The starting design is a 64-residue minibinder directed at a CARD domain-containing protein from Oryzias. All structures and binding effects described here are computed predictions, and none has been measured in a laboratory.

Target sequence: TRQQPPPPSMVRDFVQKYKMELITSVADPDPLFDLLLHKKVLSDHSYSEIKALPTDEKKMSKLLMGPYLEAKPACDIVYDFLKKEQPYLVFDLLQK

Starting design: MSEEEIRRILYRGVMVANHVERTGQRSPEFFSIIRLLRIGEREVKSRAIRKYIRMVLRRLEPYA

In silico complex, binder last:
């Protein structure tokens, strides 16, 4: 089994640790994409590409599996959004 | 019911679901939480909250 040291930032590790659960559980993600565009995490092209996908799950998969959240500030923005807007989801995941 | 109240009921619903899944036994508020979640599902405007209510209700259903 893989050994891993504690992560340097809990906020970044939350998004990466629960990536698959977030893909299936986050509904109505367009406000998140709006925020990420505003914060310049997403380019206009990437924003349009993600928003054009047909389902919430496909949109979240594209966001979370793509290269957009490699930096800590981008992960912080996603975590802060979820904590503020869907705290029940963050709560539920942190209990698992 | 206000969105804040619905969020509080949802937190309690998660706790009730975790308990019954862990123990196989209903907590004292089991049926009241289901009733409140169904009201919240109908009344909430947020699609995100409504989806999560449905997920919690689905977790509780086998034990009702």

The binder meets the target with its first and third helices. On helix 1, L10, Y11, V14 and M15 cover a patch formed by target Y88, F91 and D92, while R7 hydrogen-bonds to the backbone of target E85. On helix 3, I49 and Y52 join that patch, and A48, K51 and M55 lie along target T24, S25 and A27. Binder R47 and R59 flank these contacts with salt bridges. This design is the current lead as the trials begin.

Suppose R59E were present. Would the design become a poorer binder?

Yes, a far poorer one, by prediction. On helix 3, R59 forms a salt bridge with target D92, though it also lies near the positive target K96. Glutamate would face D92 with a like charge, which probably explains the loss, although the variant cannot be placed reliably on the target.

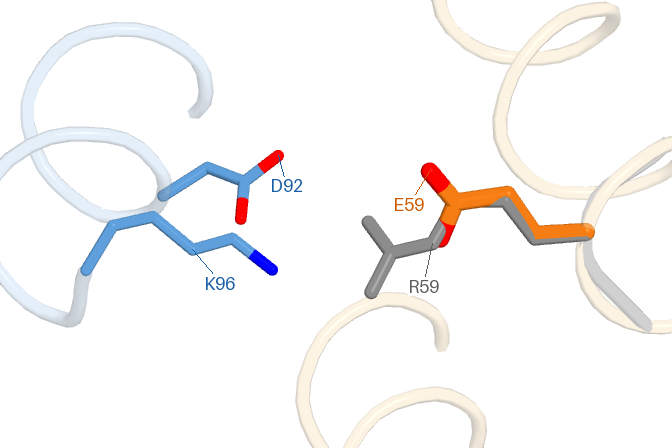
R59E is laid onto the earlier design's pose, with the old side chain gray, the new one orange, and target D92 and K96 blue. These views use one predicted model apiece and draw its polar contacts as dashes; the text counts only contacts that most of the models share.

I need a binder at least as good as the current lead. Does R47N clear that bar?

No, it is predicted to fall short. Binder R47, on helix 3, rests against target D28 and pairs with the charges of both D28 and D56. Asparagine is neutral and shorter, so it presumably gives up both salt bridges. Its own contacts are uncertain.

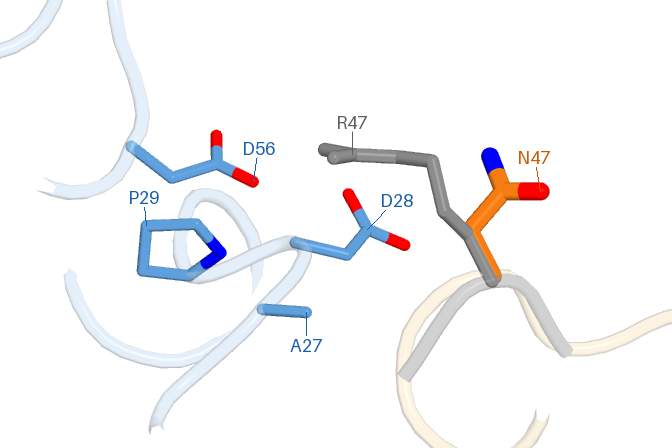
R47N is shown with target A27, D28, P29 and D56.

If you tried R47Y, what outcome for binding would you anticipate?

A predicted decline. Tyrosine offers bulk and a hydroxyl group, but no positive charge for target D28 and D56. The missing charge is a likely cause, though no dependable bound arrangement emerges.

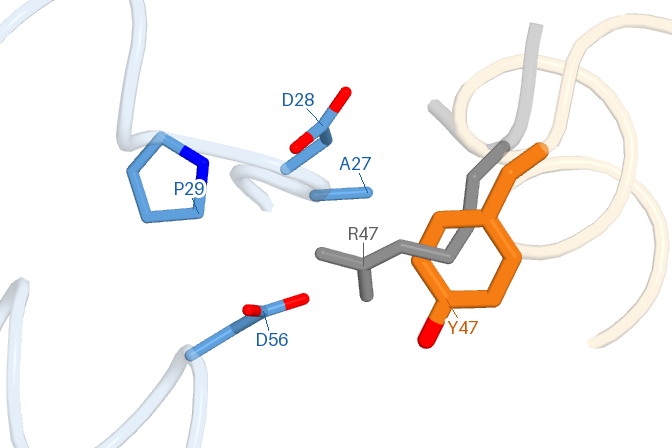
R47Y appears beside target A27, D28, P29 and D56.

How does V14Y alter the interaction between binder and target?

The modelled interaction is greatly diminished. On helix 1, V14 sits against target F91 and D92. A tyrosine ring may be too large for that space, but the variant's placement is too uncertain to confirm a clash.

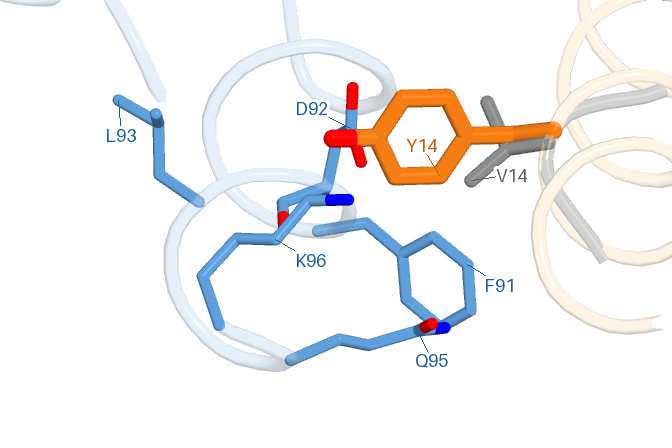
V14Y is overlaid on the earlier design's pose, near target F91, D92 and Q95.

Suppose R47V were present. Would binding suffer?

Yes, it is expected to suffer badly. A short, nonpolar valine cannot replace arginine's salt bridges to target D28 and D56. With no trustworthy picture of this complex, the contacts do not explain why valine costs more than asparagine or tyrosine.

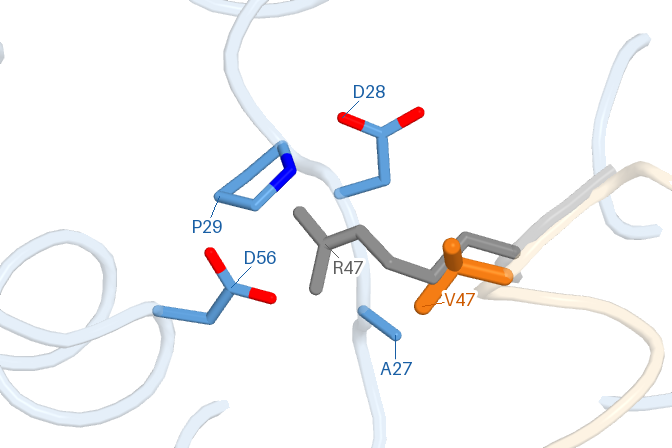
R47V is drawn with target A27, D28, P29 and D56.

Does the I49V variant at least match the current lead?

Yes, it surpasses it in predicted binding, and I49V is carried forward. On helix 3, both isoleucine and valine lean against target Y88. The smaller side chain may fit more comfortably beside the ring, though the unchanged contact does not settle the reason.

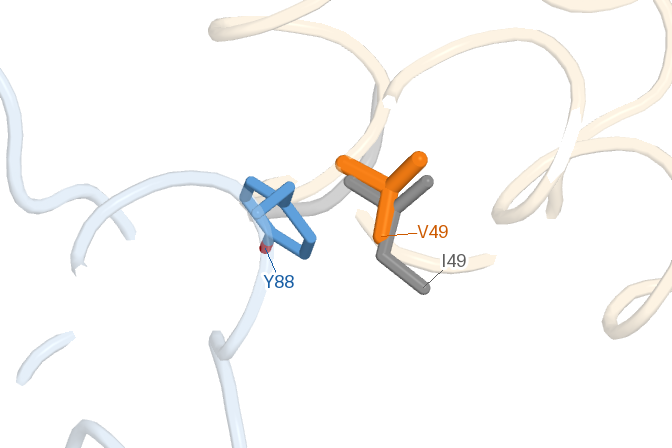
I49V is shown next to target Y88.

If you tried A48T, what would you expect for binding?

A steep predicted decline. Binder A48, on helix 3, lies against A27 in a target loop. Threonine is larger, branched and less suited to a helix, so it could crowd that close approach. Where this variant would sit is unclear.

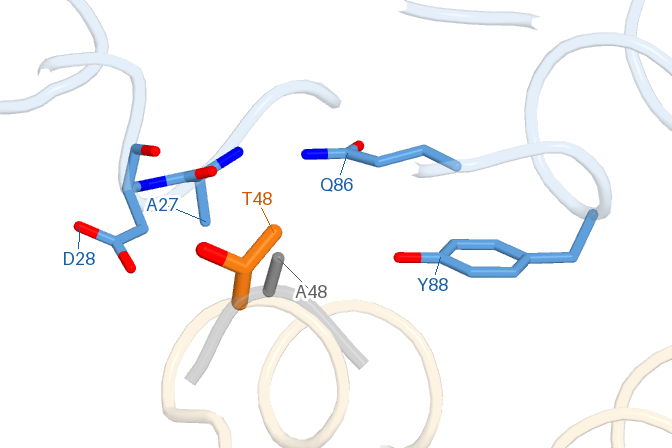
A48T is laid onto the earlier design's pose, with target A27, D28, Q86 and Y88.

What does R47W do to the interaction?

It sharply weakens the computed interaction and leaves the binding geometry in doubt. Like asparagine, tyrosine and valine, tryptophan lacks a charge to pair with target D28 and D56. Losses across such different shapes suggest that bulk cannot substitute for arginine's charge and reach.

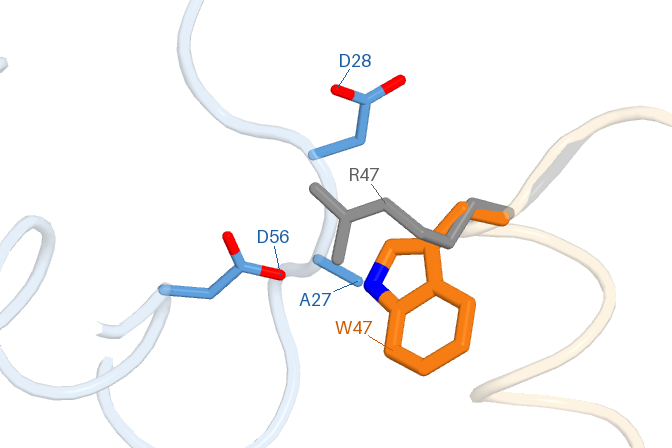
R47W is superimposed on the earlier design's pose, beside target A27, D28 and D56.

Suppose M55I were present. Would this be a poorer binder?

No, it is predicted to be a far better one, and M55I joins I49V in the current lead. Both side chains contact target S25 from helix 3. With isoleucine, binder Y52 also reaches S25, while R7 loses its hydrogen bond to target E85 and A48 eases away from target A27. The more rigid, compact side chain may let the helix settle better around S25.

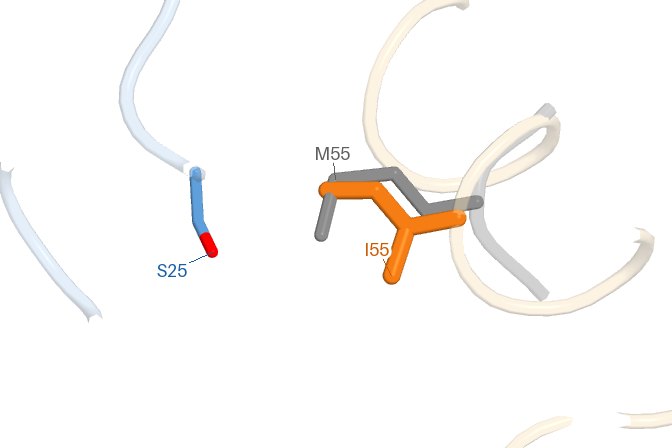
M55I is shown with target S25.

I want to give up nothing against the current lead. Does Y52F meet that standard?

No, its predicted binding falls far short. From helix 3, Y52 touches target S25, Y88, L89 and D92, and hydrogen-bonds to D92. Phenylalanine keeps most of that packing but loses the hydrogen bond and the S25 contact, while binder A48 regains target A27. This points to the hydroxyl as an important part of the interface.

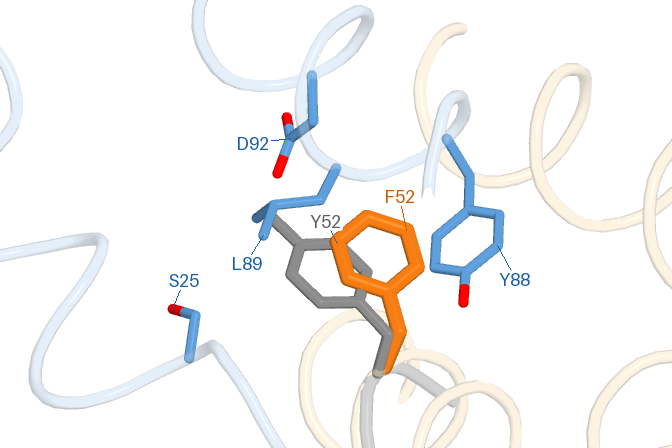
Y52F appears among target S25, Y88, L89 and D92.

If you tried A48H, what outcome would you anticipate?

A large decline in modelled binding. In the current lead, A48 only grazes target A27, D28, Q86 and Y88. Histidine presses against A27, D28 and Q86 and hydrogen-bonds to Y88. Added contacts need not be favorable overall: together with A48T, this suggests a site with little room to spare.

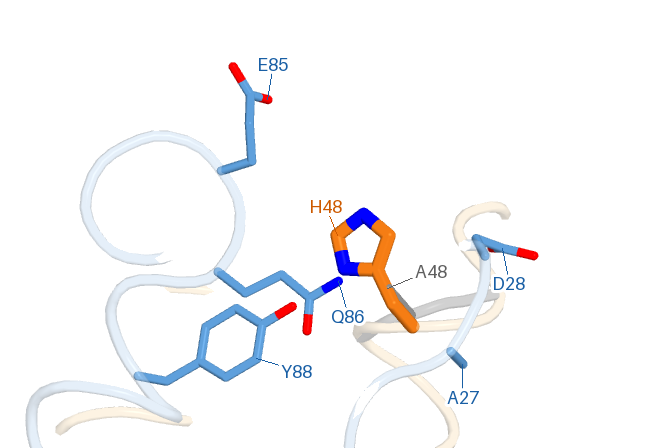
A48H is drawn with target A27, D28, Q86 and Y88.

How does V14I change the interaction with the target?

The predicted interaction is enhanced, so V14I is kept alongside I49V and M55I. Isoleucine retains valine's contacts with target F91 and D92 and extends to Y88, while binder Y11 gains a hydrogen bond to the Y88 backbone. One extra carbon seems to fill space usefully where tyrosine may have been too much.

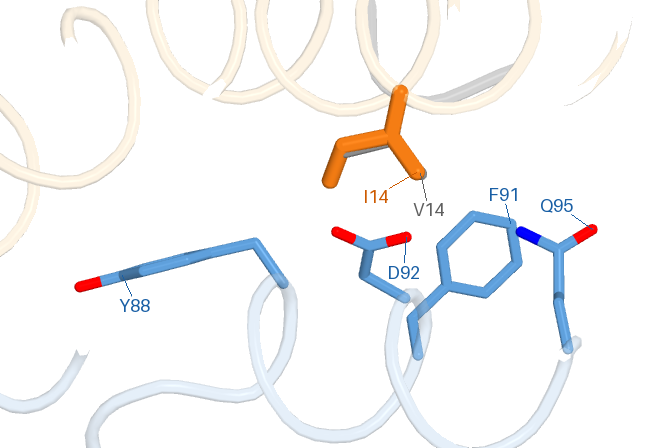
V14I is shown with target Y88, F91, D92 and Q95.

Suppose R7K were present. Would the design bind less well?

No, it is expected to bind about as well as before, and the edit is not kept. By now R7, on helix 1, merely brushes target E85, P87 and Y88, and lysine makes no lasting contact. Exchanging positive side chains here probably leaves little at stake.

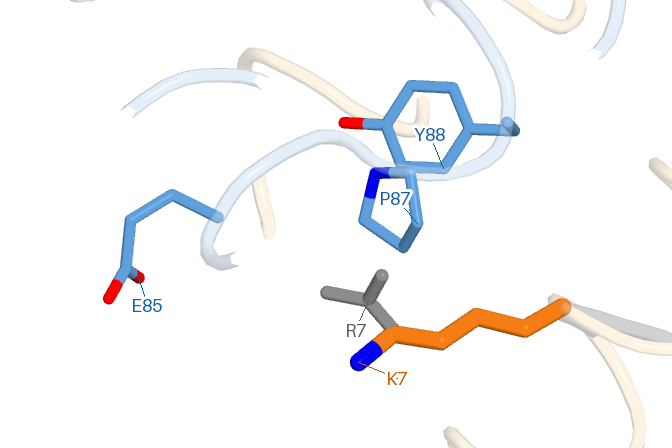
R7K appears near target E85, P87 and Y88.

Is the F31W variant at least as good as the current lead?

Yes, it roughly matches it in the predictions, without replacing it. Position 31 is on binder helix 2, and neither ring engages the target consistently, which may be why the edit matters so little.

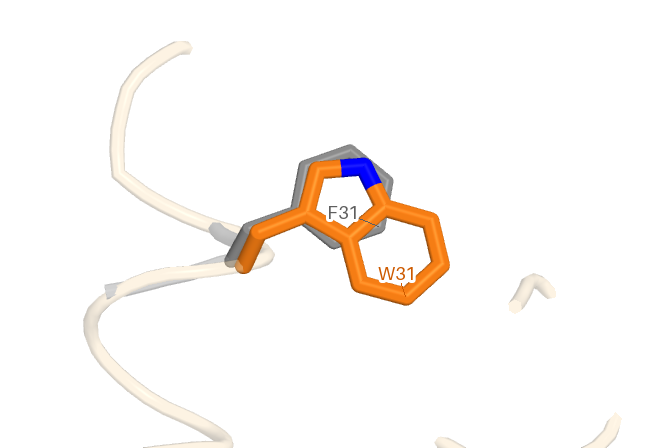
F31W is shown with no target residue close enough to be drawn.

What would you anticipate from trying V49Y?

A decline in computed binding. Tyrosine still meets target Y88, as valine does, so the contacts alone give no explanation. Since valine also outranks isoleucine, the position appears to prefer a compact side chain.

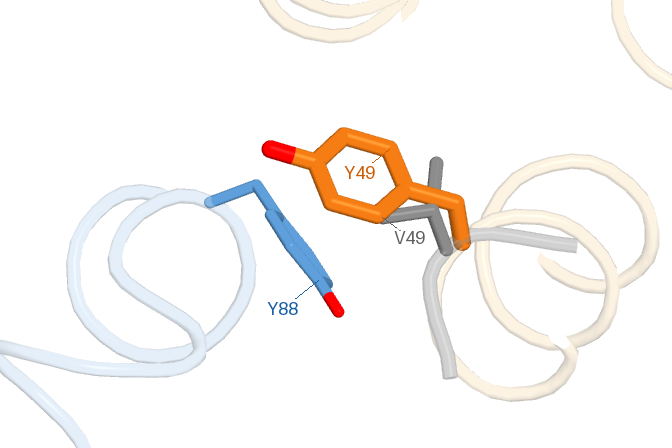
V49Y is drawn beside target Y88.

How does Y52S affect the interaction?

The predicted interaction is much diminished, with no well-defined placement of the binder. Serine has a hydroxyl, but is probably too short to reach target D92 or span S25, Y88 and L89 as tyrosine does. Read with Y52F, this suggests that both ring and hydroxyl are needed.

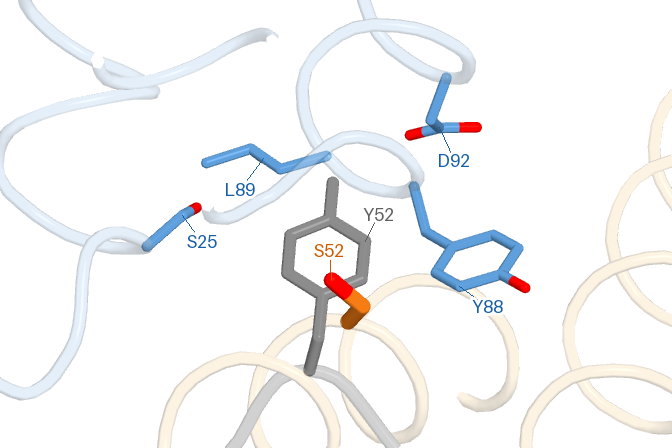
Y52S is shown with target S25, Y88, L89 and D92.

Suppose I55T were present. Would the binder be poorer for it?

Yes, far poorer, according to the prediction. Isoleucine nestles against target S25, whereas threonine keeps no stable contact with the target. Both branch near the backbone, so isoleucine's greater length and nonpolar surface are the likelier assets.

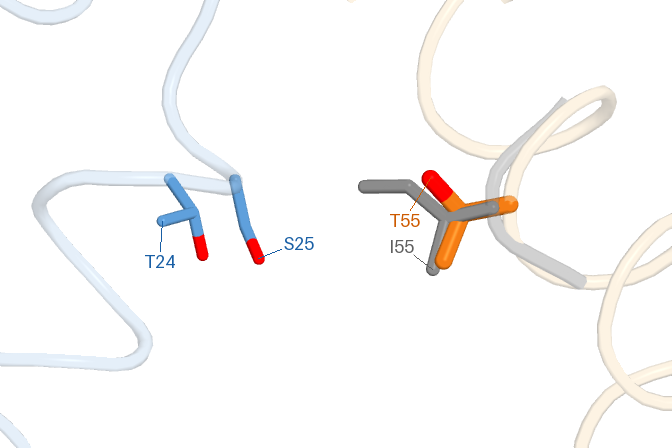
I55T appears next to target T24 and S25.

The best design in the series combines V14I, I49V and M55I. It is predicted to bind far better than the starting design, and its interface is modelled with confidence.

Final design: MSEEEIRRILYRGIMVANHVERTGQRSPEFFSIIRLLRIGEREVKSRAVRKYIRIVLRRLEPYA

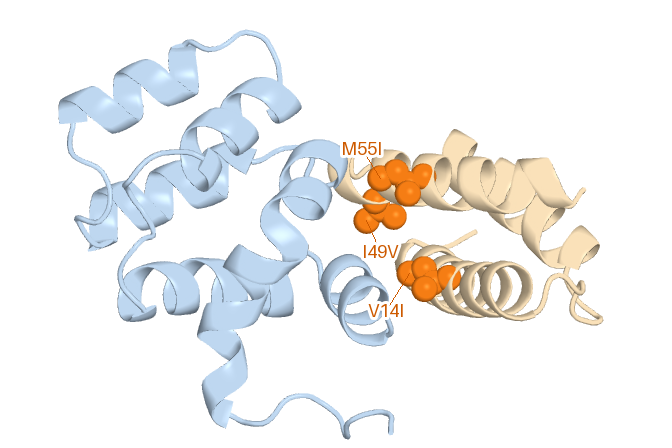
The whole final complex is shown with the target pale blue, the binder pale orange, and side chains that differ from the start as orange spheres.

What does this target want from a binder?

The predictions favor close, mostly hydrophobic packing around target Y88 and F91, supplied by binder L10, Y11, I14, M15 and V49. Size matters here: isoleucine suits position 14 and valine suits 49, while tyrosine is disfavored at both. Binder position 52 does call for tyrosine, whose ring spans the interface and whose hydroxyl can bond to target D92. Beside target S25, isoleucine is preferred at binder position 55 over methionine or threonine, with binder K51 holding the nearby backbone of target T24.

The predictions also favor arginines at binder positions 47 and 59, the former facing target D28 and D56 and the latter facing D92, and a small alanine at 48. Conservative edits at binder positions 7 and 31 make little difference. The changes to avoid are removing the charge at 47, reversing it at 59, enlarging 48, and stripping either the ring or the hydroxyl from Y52.